A tyrosine on a helix of the target lies among several side chains of the starting binder, offering them an aromatic ring to lean against and a backbone to hydrogen-bond with. The target is the regulatory protein CsgD from Moritella, or possibly one domain of it, and the binder is a 94-residue minibinder.

Target sequence: MSDYPNVVLLSQPSLQVATLVSCLRAKLDIPVQQLREVAEVERISIDDNLLLLVDTDNLSAISQEQLKNKLKQYHGMFRLALINLSDDTTMENISTWPSIFGVFNKRDELDVVCKGIEKITEGEFWMPRRTLSSLISIYRSNKAVDLDKKPELTTREQEILRQLMTGSSNLEIADALYVSEHTIKSHLYNVFKKIKVKNRLQAVSWAKENLI

Starting binder: SKREKKILKYLESKGYTEDEYYEQYLNVLQLAKYGKQLLKYYENNPNYYGEDEEEDEEEKELIIEELKESIEERDENIKALKKILKKLKKKRKQ

A model of the two together, with the target as the first chain:
């Protein structure tokens, strides 16, 4: 197993971001992989060595919600930190991010950000004590996260939806998966209810935006 | 057990499939792990961020107790879910 942290930065290009990456690589000898789009997160390994840095200033609110939805199934399996937070970001908003370990305000000095990231790679948290106290309070009170988690697509349901995207008929999917066509129809009924679509065309459209 | 039955009834009332029972177990397990990391760090780093800020010791102790209680509750739910899953696995073999 690798003892080195796997640091991944999700951000649009900017001078500020390039300066941070340069600092991490040069001063701290930390390799940094850069991603531009939420969809690229599917290409990385999510495990205890991952630190995902999310630049909130350069991601739309829609992209941030898409990312949160993709990551919630991995809560506790990796480490996440937010960078370039505006002063207006609430503790409540911060606490909605799965596996959050740290926060860095847009106005934080570069040396502070690099030090905080280094500490997070060592397994520490990096946030104001008030923010940490808020996380603890939410952790205690949030029963919906434990047992009331909304139904998500099962692995089988995702597989079927991916097959639908390639233009396969229900019969073709059934043959490929060694089940009856009736079984595929039942899965599709459940998928349509879960993602709140009415027909096959809408499901394919949803899948293009959420699975790829 | 009484907790086991309560949790099973809850899962059934939500309409979860047996595969979704396992997903619920994993979610609780990972959240308990995260909570233990929070506790360890909160107890051991009073001056981590916002240096020289004095901390209300009574408030700190209350927060620690609340977090410990939450971790214990999740640990008990993990035990119950594990037993439920073992029983489901046993049924499939029969």
């Amino acid at each position: 197993m690798s003892d080195y942290p796997n640091v991944v930065l999700l951000s649009q290009p900017s001078l500020q971001v390039a300066t941070l990456v340069s600092c991490l690589r040069a001063k701290l000898d930390i390799p940094v992989q850069q991603l531009r789009e939420v969809a690229e997160v599917e290409r990385i390994s999510i495990d205890d060595n991952l630190l995902l840095l999310v630049d909130t200033d350069n991601l739309s609110a829609i992209s941030q919600e898409q990312l949160k939805n993709k990551l919630k199934q991995y809560h506790g399996m990796f480490r996440l930190a937010l960078i370039n937070l505006s002063d207006d970001t609430t503790m409540e908003n911060i606490s909605t991010w799965p596996s959050i370990f740290g926060v860095f305000n847009k106005r934080d000095e570069l040396d502070v950000v690099c030090k905080g990231i280094e500490k997070i790679t060592e397994g520490e948290f990096w946030m104001p004590r008030r923010t940490l106290s808020s996380l603890i309070s939410i952790y205690r009170s949030n029963k919906a996260v434990d047992l009331d988690k909304k139904p998500e697509l099962t692995t089988r349901e995702q597989e079927i939806l991916r097959q639908l995207m390639t233009g396969s008929s229900n019969l073709e999917i059934a043959d490929a998966l060694y089940v009856s066509e009736h079984t595929i129809k039942s899965h599709l009924y459940n998928v349509f209810k879960k993602i709140k679509v009415k027909n096959r065309l809408q499901a394919v459209s949803w899948a293009k935006e959420n699975l790829i | 057990s009484k907790r086991e039955k309560k949790i099973l009834k809850y899962l059934e009332s939500k309409g979860y499939t047996e595969d979704e029972y396992y997903e619920q177990y994993l979610n609780v397990l990972q959240l308990a792990k995260y909570g233990k990391q929070l506790l360890k760090y909160y107890e051991n780093n009073p001056n981590y961020y916002g240096e020289d800020e004095e901390e209300d010791e009574e408030e700190k102790e209350l927060i620690i107790e609340e977090l410990k209680e939450s971790i214990e509750e999740r640990d008990e739910n993990i035990k119950a879910l594990k037993k439920i899953l073992k029983k489901l696995k046993k049924k499939r073999k029969q």

All structures and binding effects here are computed and would take experiments to confirm. Each mutant is built on the running best and compared with it.

## Mutant 1: Leu67

Isoleucine goes in place of Leu67, which sits on the binder's third helix against the target's Ile136 and that tyrosine, Tyr139. According to the prediction, this variant binds worse than the starting design. No reliable pose emerges, so the cause is uncertain, but isoleucine branches closer to the backbone and may fit less well.

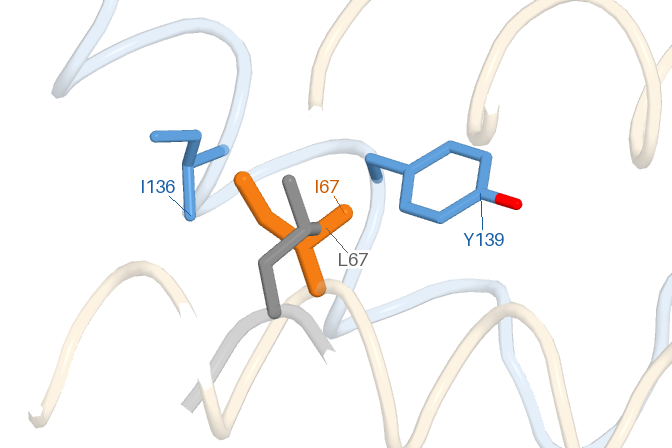
Isoleucine in place of Leu67 near target Ile136 and Tyr139, with the old side chain gray, the new one orange and target residues blue. In every panel, a dashed line is a polar contact in that particular model; the text follows the consensus of the predictions, so the two can differ.

## Mutant 2: Arg74

Proline goes in place of Arg74, a third-helix residue that rests on target Tyr139 and hydrogen-bonds to its backbone. The mutation severely compromises predicted affinity. Again the pose is unreliable. Proline cannot supply arginine's hydrogen bond, and it probably distorts the helix too.

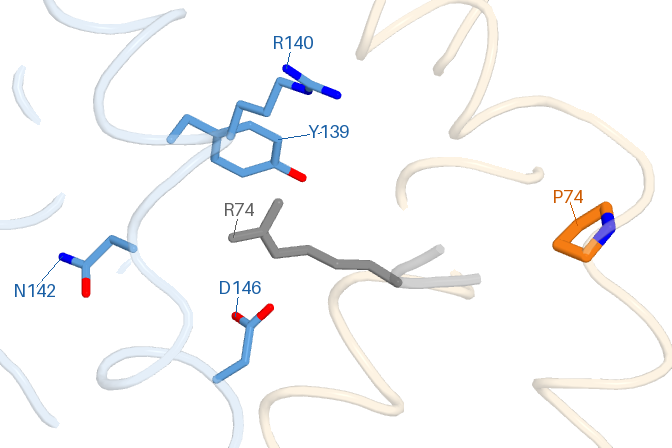
Proline in place of Arg74, laid onto the earlier pose, with target Tyr139, Arg140, Asn142 and Asp146.

## Mutant 3: Asn45

Tyrosine goes in place of Asn45, a binder loop residue that only grazes target Arg129. With this swap, predicted binding rises sharply. The new ring lies against the target's Pro128, Arg129 and Leu132, and the residue hydrogen-bonds to the backbone of Met127 and Arg129. Tyrosine appears to fill space that asparagine left unused. This mutant becomes the running best.

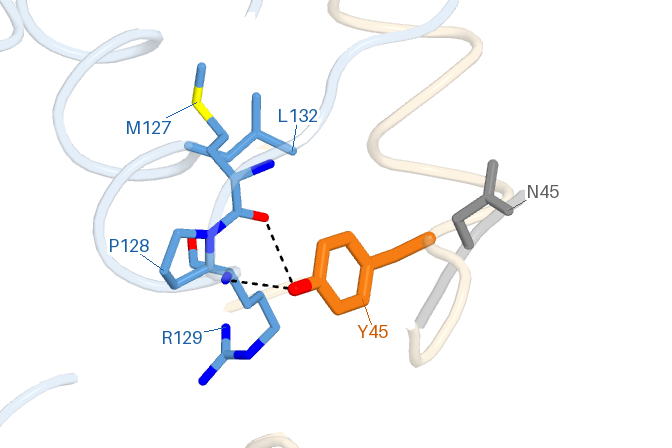
Tyrosine in place of Asn45, with the old binder laid onto the new pose, beside target Met127, Pro128, Arg129 and Leu132.

## Mutant 4: Gln30, Glu55 and Glu59

This mutant has glutamate in place of Gln30, leucine in place of Glu55 and methionine in place of Glu59. Gln30, on the second helix, touches target Gly76 and Met77. Glu55, in the loop, forms a salt bridge with target Arg129, and third-helix Glu59 contacts target His182 and Thr183.

The variant behaves as a compromised binder in the model. Glu30 keeps the same neighbours, Leu55 touches Arg129 without the charge pairing, and Met59 finds no lasting partner. The lost polar contacts may be responsible, but no swap can be singled out.

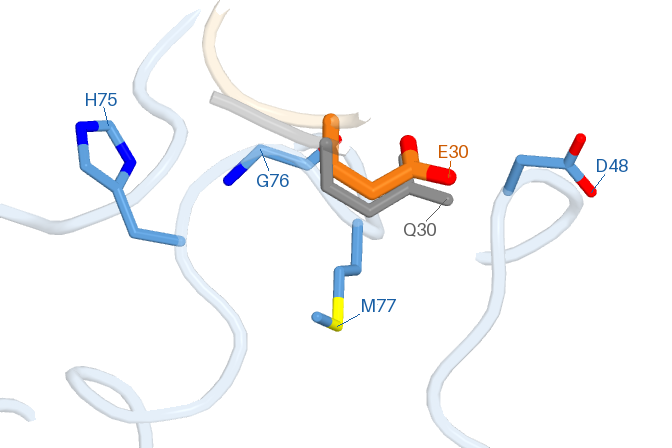
Glutamate in place of Gln30, with target Asp48, His75, Gly76 and Met77.

## Mutant 5: Gln30

Asparagine goes in place of Gln30, beside target Gly76 and Met77. For predicted binding, the swap is inconsequential. The shorter amide reaches both residues, which suggests that glutamine's extra length adds little. The running best keeps Gln30.

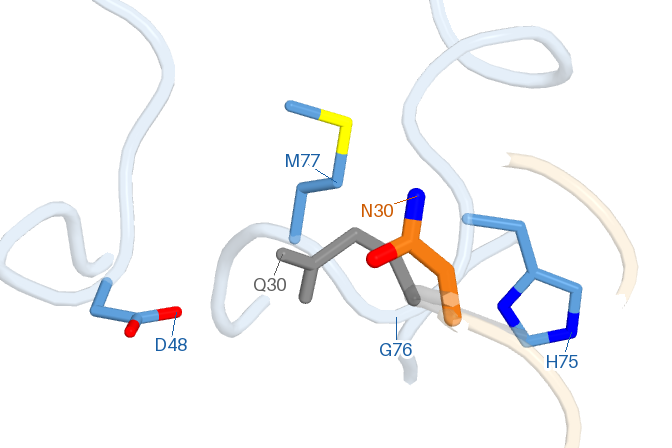
Asparagine in place of Gln30, with target Asp48, His75, Gly76 and Met77.

## Mutant 6: Ser70

Tyrosine goes in place of Ser70, which nestles against target Tyr139 and Arg140 from the third helix. The change is predicted to hurt binding. Tyr70 touches Arg140 and hydrogen-bonds to its backbone, but loses contact with Tyr139. A small side chain may let the helix sit more snugly here.

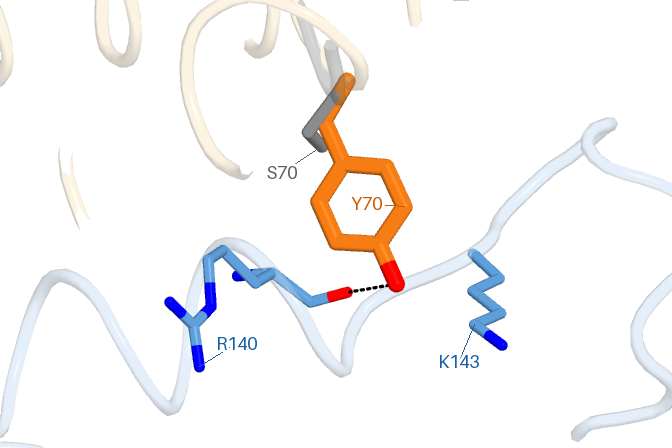
Tyrosine in place of Ser70, with the old binder laid onto the new pose, beside target Arg140 and Lys143.

## Mutant 7: Tyr49, Glu58 and Glu66

The swaps are alanine in place of Tyr49 and aspartate in place of both Glu58 and Glu66. Tyr49, in the loop, covers target Trp126, Met127 and Pro128. On the third helix, Glu58 forms a salt bridge with target Arg156 and contacts Thr183 and His187, while Glu66 pairs with target Arg140 and hydrogen-bonds to Asn190.

According to the prediction, this variant binds far worse than the running best. Ala49 and Asp58 have no stable contacts, and Asp66 merely touches Arg140. All three side chains are shorter, so lost reach is a plausible cause, though their shares are unknown.

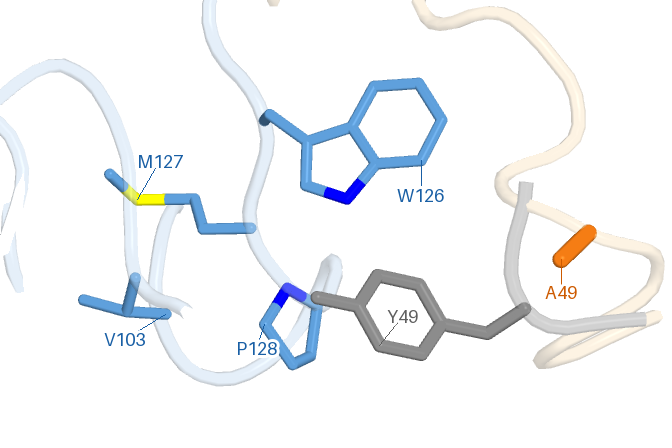
Alanine in place of Tyr49, with target Val103, Trp126, Met127 and Pro128.

## Mutant 8: Leu31

Glutamate goes in place of Leu31, a second-helix residue that touches target His75 and makes a backbone hydrogen bond with Tyr139. The mutation boosts predicted affinity. Glu31 keeps that bond, trades His75 for target Lys143 and Ala144, and hydrogen-bonds to the Ala144 backbone. A carboxylate can accept hydrogen bonds from an exposed loop, which may explain its advantage over leucine. Glu31 joins Tyr45 in the running best.

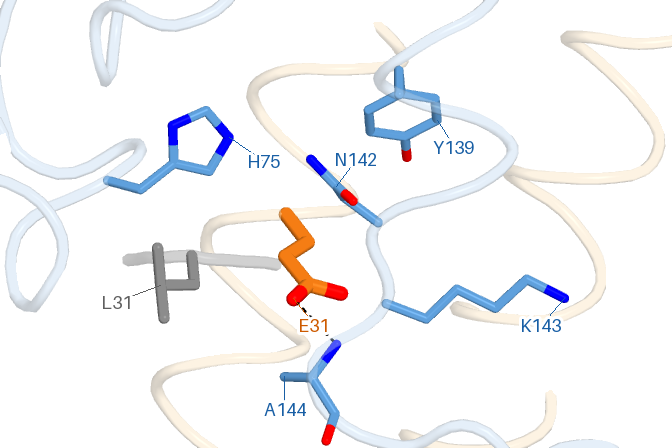
Glutamate in place of Leu31, with target His75, Tyr139, Asn142, Lys143 and Ala144.

## Mutant 9: Arg74

Alanine goes in place of Arg74, which now hydrogen-bonds to target Tyr139 and the Asn142 backbone while resting on the tyrosine. With alanine there, predicted binding falls. Ala74 makes no persistent contact. Since alanine suits helices, this result suggests that arginine's own contacts matter, and that proline's larger penalty may include helix distortion.

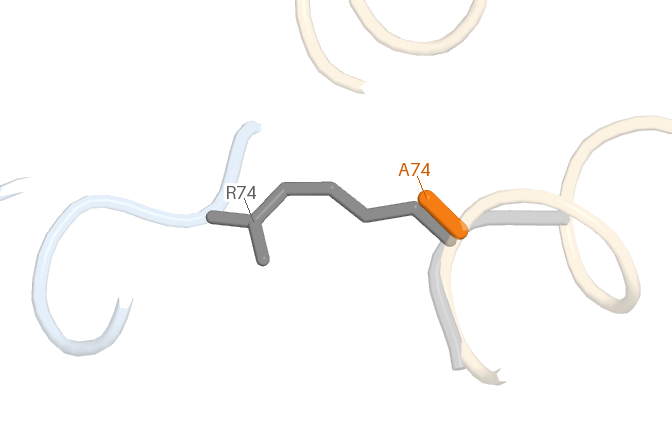
Alanine in place of Arg74, with the old binder laid onto the new pose and no target residue near enough to draw.

## Mutant 10: Tyr10, Lys60 and Glu66

This mutant carries tryptophan in place of Tyr10, isoleucine in place of Lys60 and leucine in place of Glu66. Tyr10, on the first helix, lies along the target loop from Ala144 to Leu147 and hydrogen-bonds to the Ala144 backbone. Lys60, on the third helix, has no regular partner, and Glu66 pairs with target Arg140.

The variant behaves as an improved binder in the model. Trp10 covers target Ala144, Val145 and Leu147 and bonds to the Asp146 backbone. Ile60 reaches target Arg129, and Leu66 stays against Arg140 without a salt bridge. Added nonpolar contact may help, as may removing a positive charge near Arg129, but the effects cannot be separated. All three swaps are carried forward.

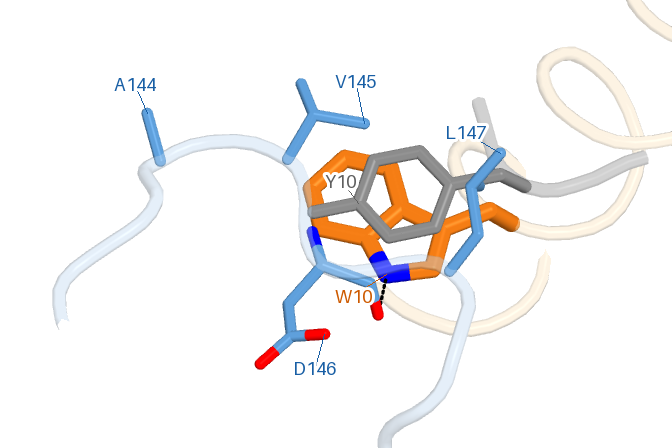
Tryptophan in place of Tyr10, with target Ala144, Val145, Asp146 and Leu147.

## Mutant 11: Tyr42

Phenylalanine goes in place of Tyr42 on the second helix. The tyrosine contacts target Arg129, Leu132 and Ile136, with a hydrogen bond to Ser133 and a backbone hydrogen bond with Arg129. For predicted binding, the swap is very harmful. Phe42 retains only Leu132 and Ile136, and binder Tyr45 loses its bond to target Met127. The two side chains differ by just a hydroxyl, which probably anchors the ring through Ser133.

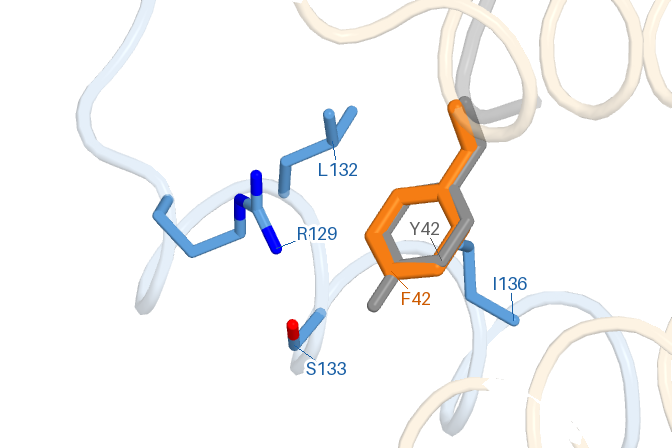
Phenylalanine in place of Tyr42, with the old binder laid onto the new pose, beside target Arg129, Leu132, Ser133 and Ile136.

## Mutant 12: Glu53

Aspartate goes in place of Glu53, a loop residue that just brushes target Arg130. The change is neutral for predicted binding. Asp53 has no consistent contact, and the original one was probably too faint to matter. Glu53 stays.

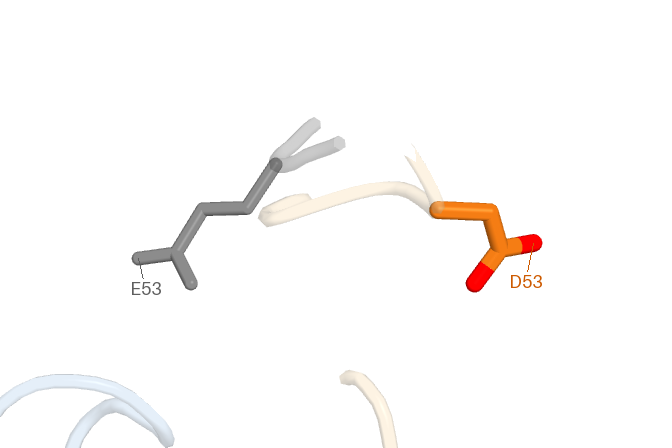
Aspartate in place of Glu53, with the old binder laid onto the new pose and no target residue near enough to draw.

## Mutant 13: Gln37

Alanine goes in place of Gln37, which leans on target Phe101 from the second helix. According to the prediction, this variant binds worse than the running best. Ala37 touches both Phe101 and Phe125, so its own contacts do not explain the decline. Binder Gln30 and Trp10 lose some of their interactions, hinting at a shift in how the binder sits.

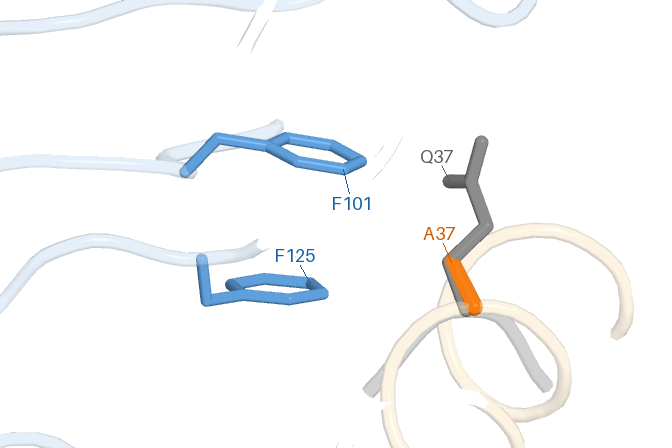
Alanine in place of Gln37, with target Phe101 and Phe125.

## Mutant 14: Gln30

Asparagine goes in place of Gln30 again, now in the updated running best, where the glutamine still touches target Gly76 and Met77. The mutation spares predicted affinity. Both contacts persist, so either amide seems to serve, and Gln30 is retained.

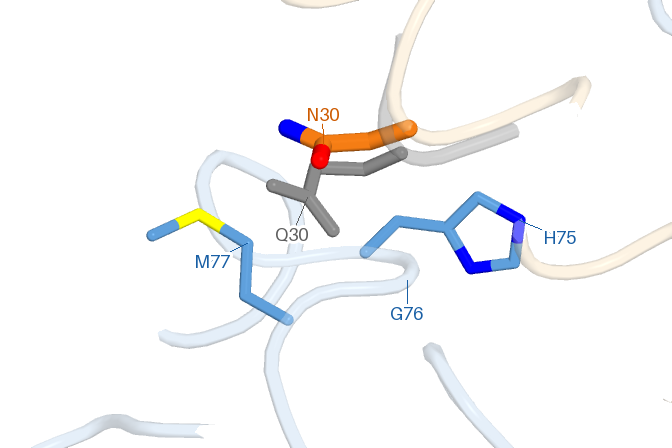
Asparagine in place of Gln30, with target His75, Gly76 and Met77.

## Mutant 15: Gln30, Tyr34 and Leu67

The swaps are tryptophan in place of Gln30, threonine in place of Tyr34 and glutamine in place of Leu67. Gln30 meets target Gly76 and Met77, and Leu67 meets Ile136 and Tyr139. Tyr34, on the second helix, sits among target His75, Ser99, Phe101, Phe125 and Tyr139 and hydrogen-bonds to the Ile100 backbone.

With these swaps, predicted binding falls steeply, and no dependable pose remains. Removing a well-enclosed ring, adding bulk at position 30 or making position 67 polar could each contribute.

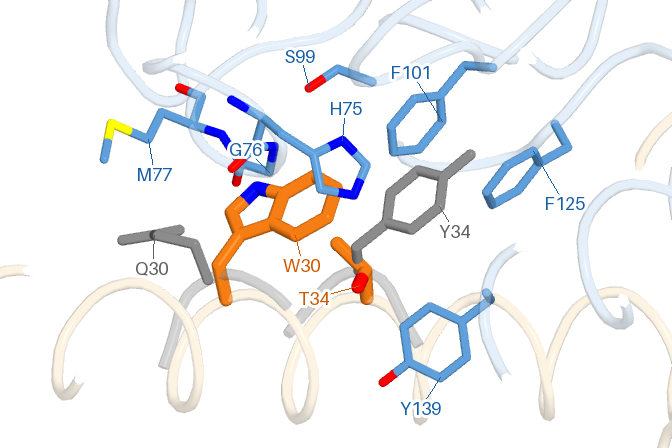
Tryptophan in place of Gln30 and threonine in place of Tyr34, laid onto the earlier pose, with target His75, Gly76, Met77, Ser99, Phe101, Phe125 and Tyr139.

## What the target wants

The best design overall is mutant 10, carrying Trp10, Glu31, Tyr45, Ile60 and Leu66. It is predicted to bind far better than the starting design, with a confidently modelled interface.

Final binder: SKREKKILKWLESKGYTEDEYYEQYLNVLQEAKYGKQLLKYYENYPNYYGEDEEEDEEEIELIIELLKESIEERDENIKALKKILKKLKKKRKQ

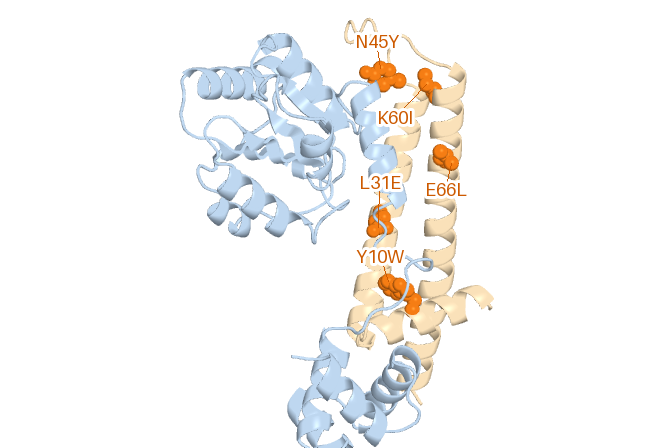
The final complex, with the target pale blue, the binder pale orange and the side chains that differ from the start as orange spheres.

The predictions favor tyrosine at binder positions 42 and 45, where rings cover the target's Arg129 and Leu132 and hydroxyls can reach nearby polar groups. Around target Tyr139, they favor leucine at 67, a small residue at 70 and arginine at 74. Glutamate at 31 suits the target's Ala144 loop, and glutamine is preferred to alanine at 37.

Trp10, Ile60 and Leu66 are supported only as a set. Binder Tyr34, Tyr49 and Glu55 look worth keeping, though each was changed only alongside others. Positions 30 and 53 tolerate a shorter side chain of the same kind.

The predictions argue against removing the hydroxyl at 42, placing isoleucine at 67, putting a bulky ring at 70, or replacing Arg74 with alanine or, especially, proline.